The target was the antibiotic biosynthesis monooxygenase from Actinomycetes.

Target sequence: MLVFINRFTVSGDPLEFERAFAETAAHLTRQPGFIRYRLVRSTQDPHSYANVAEWETAAALREALRGPEFDDHARRLRELARSEPQFYEVVTETDAIRSRR

Starting minibinder sequence: NNSEEPSEEDLEILAQAAELMAEIYRDRKAGASPEELRKKFDKVFELLEKVDRNSSLAKAVYTAAESLYVKFMIQ

This is the structural model for those sequences.
Amino acid sequence: MLVFINRFTVSGDPLEFERAFAETAAHLTRQPGFIRYRLVRSTQDPHSYANVAEWETAAALREALRGPEFDDHARRLRELARSEPQFYEVVTETDAIRSRR
Amino acid sequence: NNSEEPSEEDLEILAQAAELMAEIYRDRKAGASPEELRKKFDKVFELLEKVDRNSSLAKAVYTAAESLYVKFMIQ
Repeated sequence: MLVFINRFTVSGDPLEFERAFAETAAHLTRQPGFIRYRLVRSTQDPHSYANVAEWETAAALREALRGPEFDDHARRLRELARSEPQFYEVVTETDAIRSRR
Repeated sequence: NNSEEPSEEDLEILAQAAELMAEIYRDRKAGASPEELRKKFDKVFELLEKVDRNSSLAKAVYTAAESLYVKFMIQ
């Protein structure tokens, strides 16, 4: 499992960025190997966002970024924000402890 | 797996991939299109699929290739 975090610094309208991101995400969530994402916004800087996403493999993410549909989405997002993508592997993972019977 | 060293065959493939990534970086600086860069990235990933990924060096080259690809396609 790949964790992909892309930090955005929004220079345009944050609401327009959120709408453009939602359209990009609608495309990416249909691609093979997508698991889930969260778009989060800094509570301290309203122009600072991050996409925290999970993909089955880095190869699956790479293939999802191929083709003119993704290129069009990426162009729109670049008009609204700069981005800093980075790859992570899970080192430790846990959930809240629960009892269930 | 205790194998932290790549084979000599894998070292040659990793070197070829690294040289091709250096070409991609220069091509990007010279204004190459995403499509032109993808053609060379396709070759990079074809090379890397032949390499055993258990060595630290192979993992590092693979990570660099994936990161460079995403950076050049997104940014």

All structures and binding outcomes here were predicted by computer rather than measured.

The first candidate changed the binder's tyrosine 69 to lysine and methionine 73 to phenylalanine, and was predicted to destabilize the complex severely. Both sat in the binder's third helix. Tyr69 had rested against target Arg62 and Leu65 and hydrogen-bonded to the Arg62 backbone, while Met73 had only grazed the target. No reliable pose emerged, but a lysine beside that arginine may have brought repulsion. The starting sequence remained the working design.

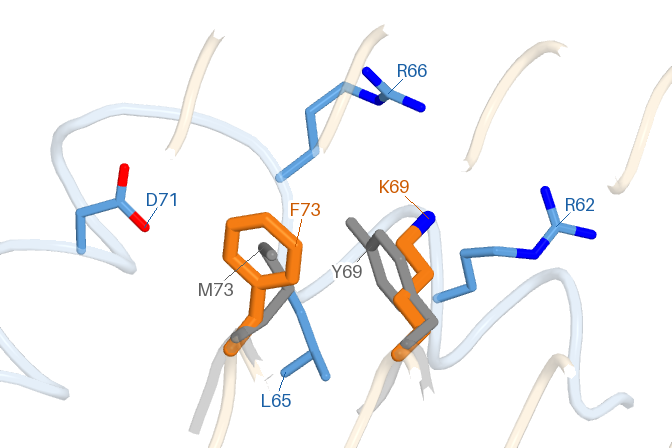
Tyrosine 69 to lysine and methionine 73 to phenylalanine, laid onto the earlier pose, with old side chains gray, new ones orange, and target Arg62, Leu65, Arg66 and Asp71 blue. Each close-up shows one of several predicted models, with close polar atoms joined by dashes; the text counts only contacts that most of the models share.

Changing phenylalanine 45 to glycine and tyrosine 69 to phenylalanine also gave a large predicted destabilization. Phe45, in the binder's second helix, had joined Tyr69 in leaning on target Arg62. Glycine removed a ring and tends to loosen helices, while phenylalanine lacked the tyrosine hydroxyl. The candidate could not be placed with confidence, and either loss could have mattered.

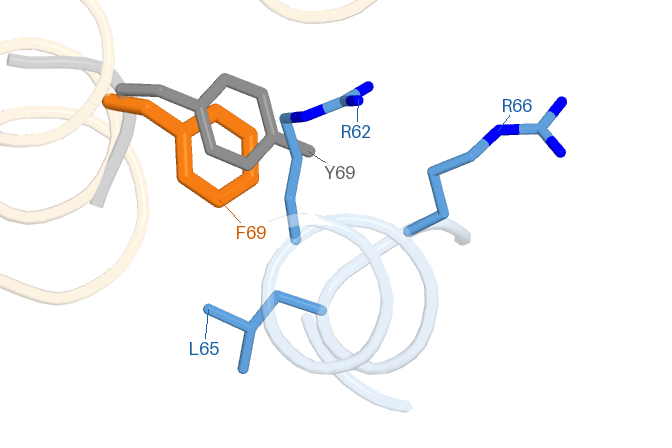
Tyrosine 69 to phenylalanine, beside target Arg62, Leu65 and Arg66.

Arginine 38 to glutamate, paired with methionine 73 to valine, was predicted to destabilize the complex greatly. From the second helix, binder Arg38 had formed a salt bridge with target Asp71, touched Arg66 and hydrogen-bonded to the Leu65 backbone. The new pose was uncertain, but the charge reversal plausibly turned attraction to Asp71 into repulsion.

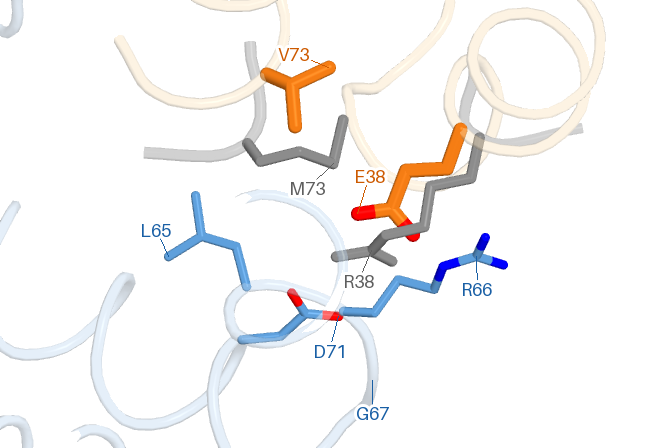
Arginine 38 to glutamate and methionine 73 to valine, with target Leu65, Arg66 and Asp71.

The next candidate took phenylalanine 45 to tyrosine and glutamate 66 to glutamine, and the modelled complex was destabilized. Tyr45 still lay against target Arg62, but binder Gln66 offered that arginine a neutral hydrogen bond in place of a salt bridge. Binder Val70 also lost touch with target Phe4 and Leu65. The missing charge was a likely contributor, though it was not tested alone.

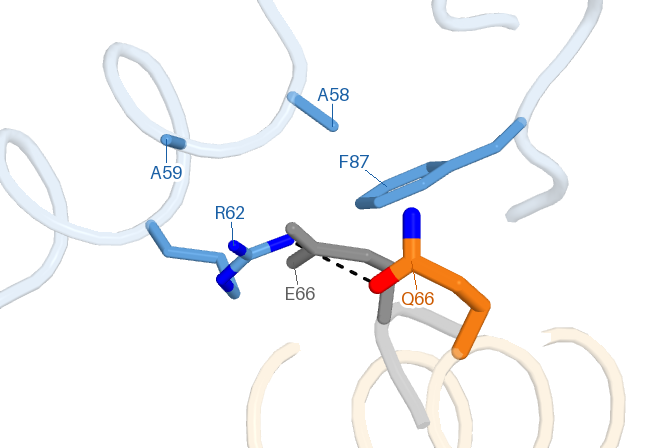
Glutamate 66 to glutamine, near target Ala58, Ala59, Arg62 and Phe87.

With tyrosine 62 to leucine and lysine 71 to arginine, predicted stability was essentially unchanged. The binder's Tyr62 had only brushed the target's Arg62, and leucine made no lasting contact. Arg71 settled against target Pro85 more fully than lysine had. These small shifts either mattered little or cancelled, and neither edit was kept.

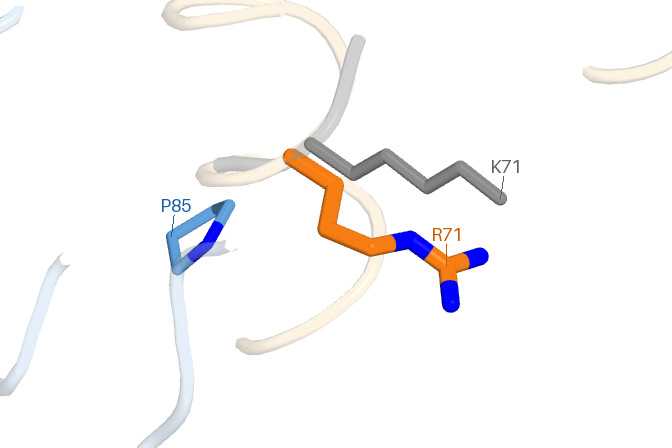
Lysine 71 to arginine, next to target Pro85.

A steep predicted destabilization followed from aspartate 42 to glutamate and phenylalanine 45 to glutamate. Binder Asp42 had formed a salt bridge with target Arg66, and Phe45 had lain against Arg62. Acids might seem natural partners for these arginines, yet no dependable pose was found. Perhaps Arg62 needed the broad face of a ring there, or the longer acid at 42 fitted poorly.

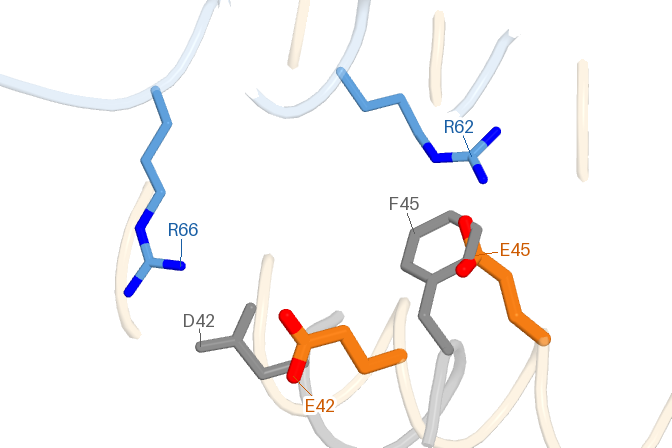
Aspartate 42 to glutamate and phenylalanine 45 to glutamate, with target Arg62 and Arg66.

Aspartate 42 to glutamine, tyrosine 69 to aspartate and glutamine 75 to lysine were together predicted to destabilize the complex heavily. The edits removed the charge facing target Arg66, the ring against Arg62 and Leu65, and the terminal glutamine that had touched target Pro85 and bonded to the Ser83 backbone. Without a trustworthy pose, their effects could not be separated.

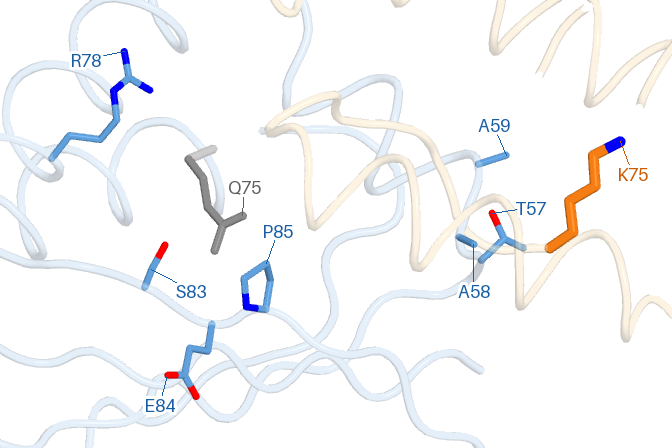
Glutamine 75 to lysine, laid onto the earlier pose, with target Arg78, Ser83, Glu84 and Pro85.

A candidate carrying alanine 65 to glycine and isoleucine 74 to threonine was predicted to destabilize the complex. Binder Ile74 had nestled against the target's hydrophobic Phe4, Leu65 and Phe70, whereas Ala65 had no regular partner. The binder's placement became uncertain. Threonine offered less greasy surface, but glycine could also have weakened the third helix without touching the target.

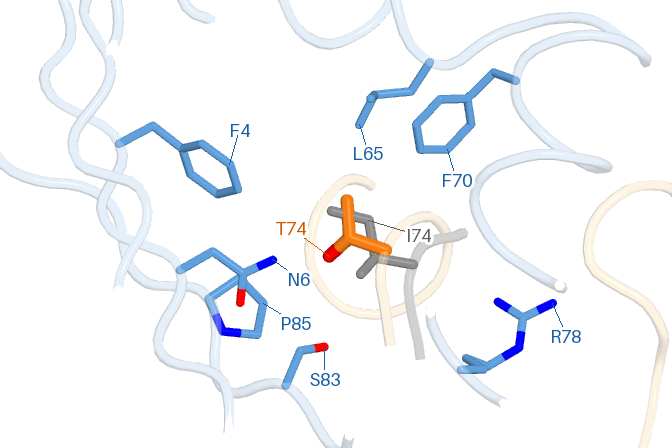
Isoleucine 74 to threonine, among target Phe4, Leu65, Phe70 and Ser83.

Serine 33 to proline, alanine 64 to arginine and serine 67 to leucine were predicted to stabilize the complex. Binder Ser67 had scarcely reached target Phe87, but leucine lay against both Gln86 and Phe87. A larger nonpolar side chain covering an aromatic ring was the most visible explanation. Pro33, in a loop, and Arg64 made no sustained target contact, though they may have influenced the binder's fold. This candidate became the working design.

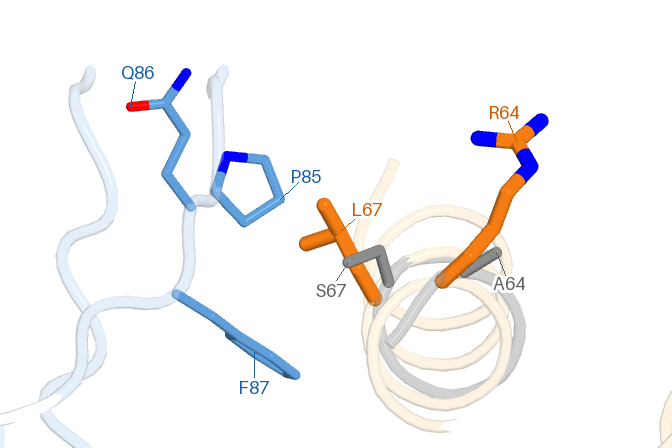
Serine 67 to leucine and alanine 64 to arginine, with target Pro85, Gln86 and Phe87.

On that background, tyrosine 69 to asparagine and isoleucine 74 to tyrosine sharply destabilized the predicted complex. Both original binder residues had touched target Leu65, with Tyr69 also meeting Arg62 and Ile74 meeting Phe70. No convincing pose remained. Asparagine was probably too small to replace the ring, and tyrosine may have been too bulky at 74.

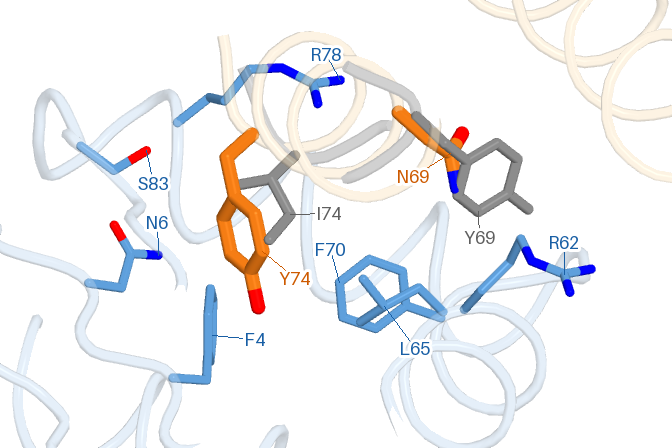
Tyrosine 69 to asparagine and isoleucine 74 to tyrosine, near target Phe4, Arg62, Leu65 and Phe70.

For threonine 63 to leucine with glutamate 66 to aspartate, the prediction was a stabilized complex. The shorter acid kept the salt bridge to target Arg62 and added a hydrogen bond to the Ala59 backbone. Leu63 merely skimmed target Ala58, but binder Leu67 now reached target Leu2 and Ala58. A closer local fit seemed to outweigh losses elsewhere, including the bond from binder Arg38 to the target's Leu65 backbone. Both edits entered the working design.

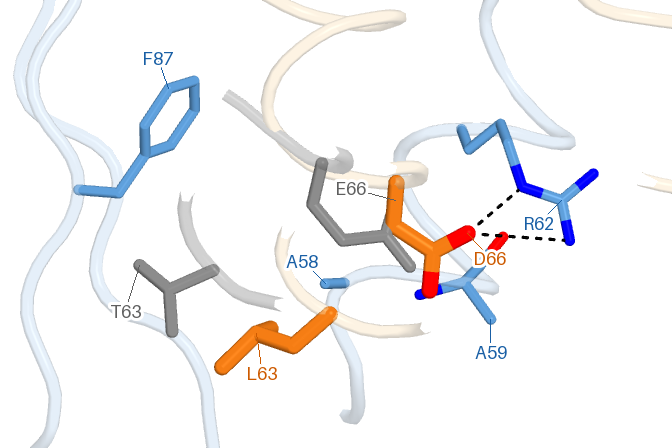
Glutamate 66 to aspartate and threonine 63 to leucine, beside target Ala58, Ala59, Arg62 and Phe87.

Returning aspartate 66 to glutamate while changing leucine 67 to asparagine was predicted to destabilize the complex. The salt bridge with target Arg62 survived, but the bond to the Ala59 backbone disappeared. Polar Asn67 still touched target Phe87 while losing Leu2 and Ala58. This supported the idea that a short acid and a hydrophobic neighbor suited this patch.

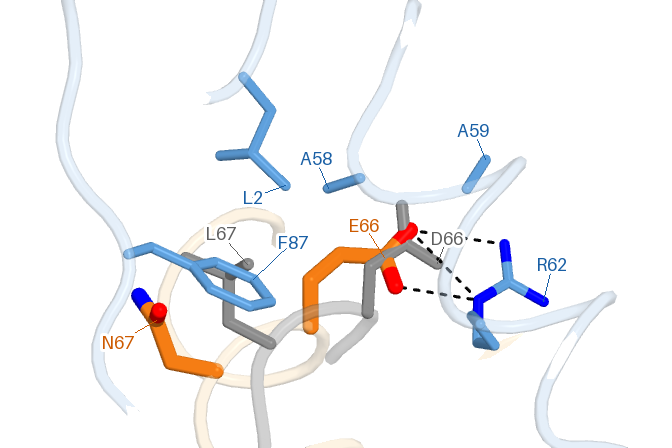
Aspartate 66 to glutamate and leucine 67 to asparagine, with target Leu2, Ala58, Ala59, Arg62 and Phe87.

Arginine 38 to lysine and isoleucine 74 to threonine stabilized the modelled complex. Lys38 preserved the salt bridge to target Asp71. Thr74 gave up target Leu65 but stayed against Phe4 and gained a backbone hydrogen bond with Ser83, while binder Tyr69 and Val70 regained target Leu65 and Phe4, respectively. The same threonine had fared poorly alongside Gly65, suggesting that the glycine or the earlier surroundings had been the trouble. Both edits were carried forward.

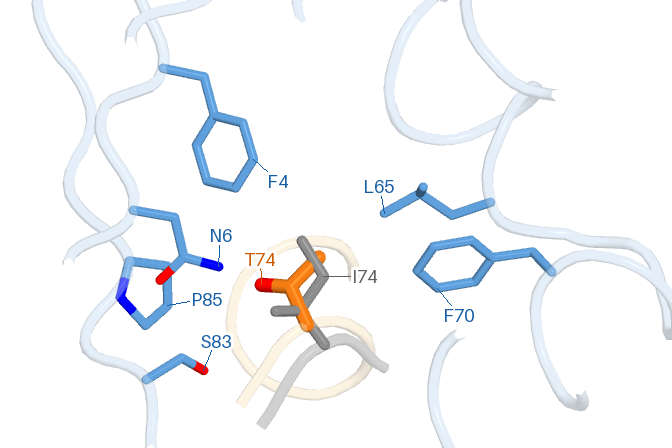
Isoleucine 74 to threonine, with target Phe4, Leu65, Ser83 and Pro85.

The next candidate combined glutamate 35 to tyrosine, phenylalanine 72 to aspartate and glutamine 75 to leucine, and was predicted to destabilize the complex drastically. Binder Leu75 found new contacts with target Phe8, Ala74 and Leu77, but Tyr35 lost the salt bridge that glutamate had made with target Arg75. Position 72 hardly met the target in either form, so aspartate there may instead have disturbed the binder itself. Extra hydrophobic contact at the tip was evidently not enough.

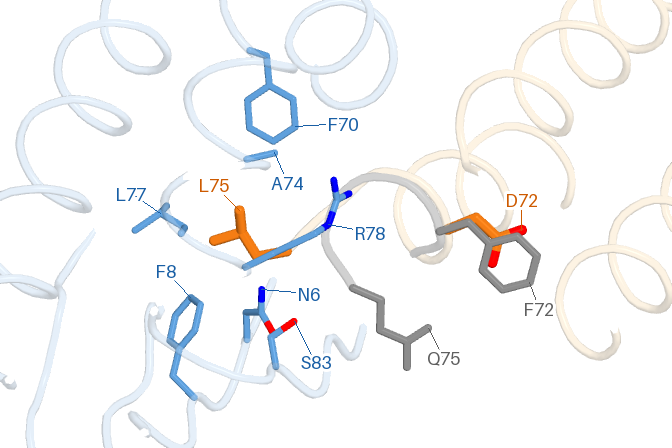
Glutamine 75 to leucine and phenylalanine 72 to aspartate, near target Phe8, Ala74, Leu77, Arg78 and Ser83.

Predicted destabilization also came from tyrosine 25 to glutamate with lysine 71 to threonine. Binder Lys71 had stretched across target Pro85 and Phe87, and the shorter threonine reached only the proline. Binder Met73 picked up target Leu65 and Phe70 without rescuing the candidate. Position 25, in the first helix, had no steady target partner, so any effect there was probably indirect.

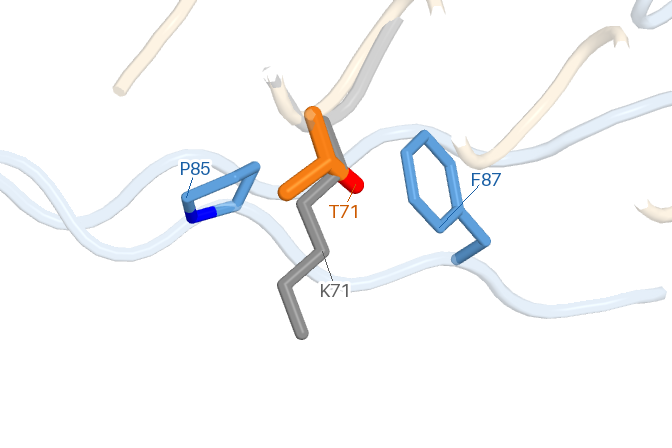
Lysine 71 to threonine, beside target Pro85 and Phe87.

Tyrosine 69 to glutamine, threonine 74 to phenylalanine and glutamine 75 to tyrosine were predicted to destabilize the complex by a wide margin. Locally the fit looked reasonable: Gln69 hydrogen-bonded to target Arg62, and Phe74 met target Phe4, Leu65, Phe70 and Pro85. However, position 69 lost target Leu65, binder Val70 lost target Phe4, and the salt bridge from binder Lys38 to target Asp71 broke. The added bulk may have shifted the binder on its site.

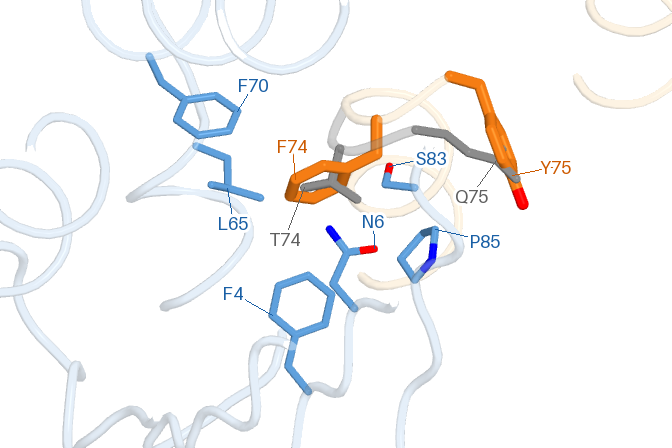
Threonine 74 to phenylalanine and glutamine 75 to tyrosine, among target Phe4, Leu65, Phe70 and Pro85.

Changing lysine 38 to arginine and lysine 71 to threonine destabilized the computed complex. Arg38 maintained the salt bridge to target Asp71, while Thr71 again failed to reach target Phe87. Both candidates with this threonine had lost ground, which pointed to a need for length at 71, although neither tested it alone.

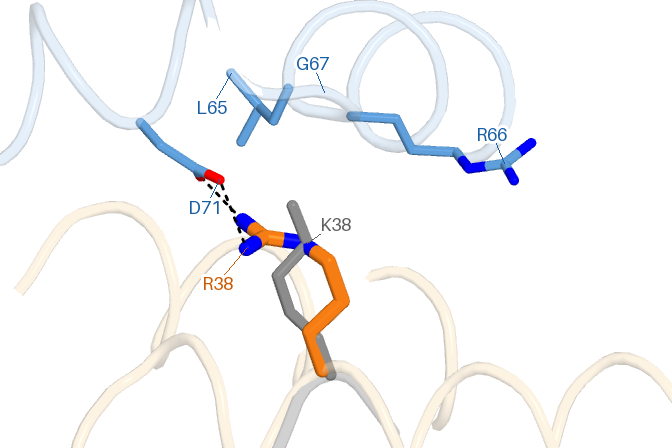
Lysine 38 to arginine, with target Leu65, Arg66, Gly67 and Asp71.

The best design overall therefore carried serine 33 to proline, arginine 38 to lysine, threonine 63 to leucine, alanine 64 to arginine, glutamate 66 to aspartate, serine 67 to leucine and isoleucine 74 to threonine. Together these were predicted to stabilize the complex greatly relative to the start, with a confidently modelled interface.

Final sequence: NNSEEPSEEDLEILAQAAELMAEIYRDRKAGAPPEELKKKFDKVFELLEKVDRNSSLAKAVYLRADLLYVKFMTQ

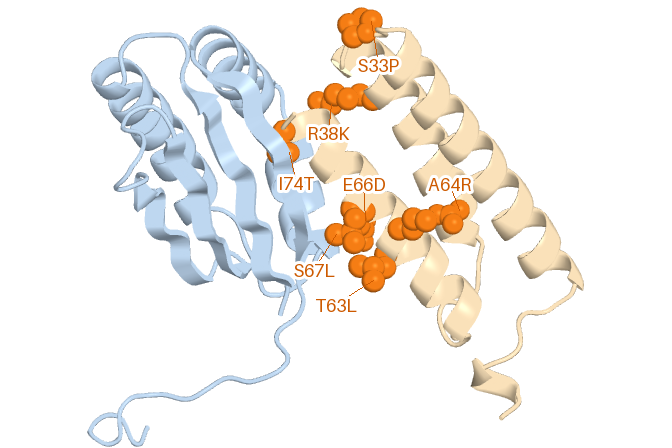
The whole final complex, with the target pale blue, the binder pale orange and side chains that differ from the start as orange spheres.

The predictions favored a binder whose third helix laid nonpolar surface across the target's strands and neighboring helix. Leu67 covered target Leu2, Ala58 and Phe87. Val70, which was never edited, sat among target Phe4, Leu61, Leu65 and Phe87, and the long chain of Lys71 spanned target Pro85 and Phe87. Around target Arg62, the preferred arrangement was a short acid at binder position 66 with aromatic rings at 45 and 69. The second helix supplied matching charges, an acid at 35 for target Arg75 and a base at 38 for target Asp71. Near the binder's end, a modest side chain at 74 accompanied backbone hydrogen bonds with target Arg78 and Ser83.

The predictions disfavored candidates that replaced binder Tyr69 or Phe45, removed or reversed the paired charges, put glycine in a helix, shortened position 71 or placed a large ring at 74. Because the edits always came in combinations, these were patterns across candidates, and the most consistent was to keep Tyr69.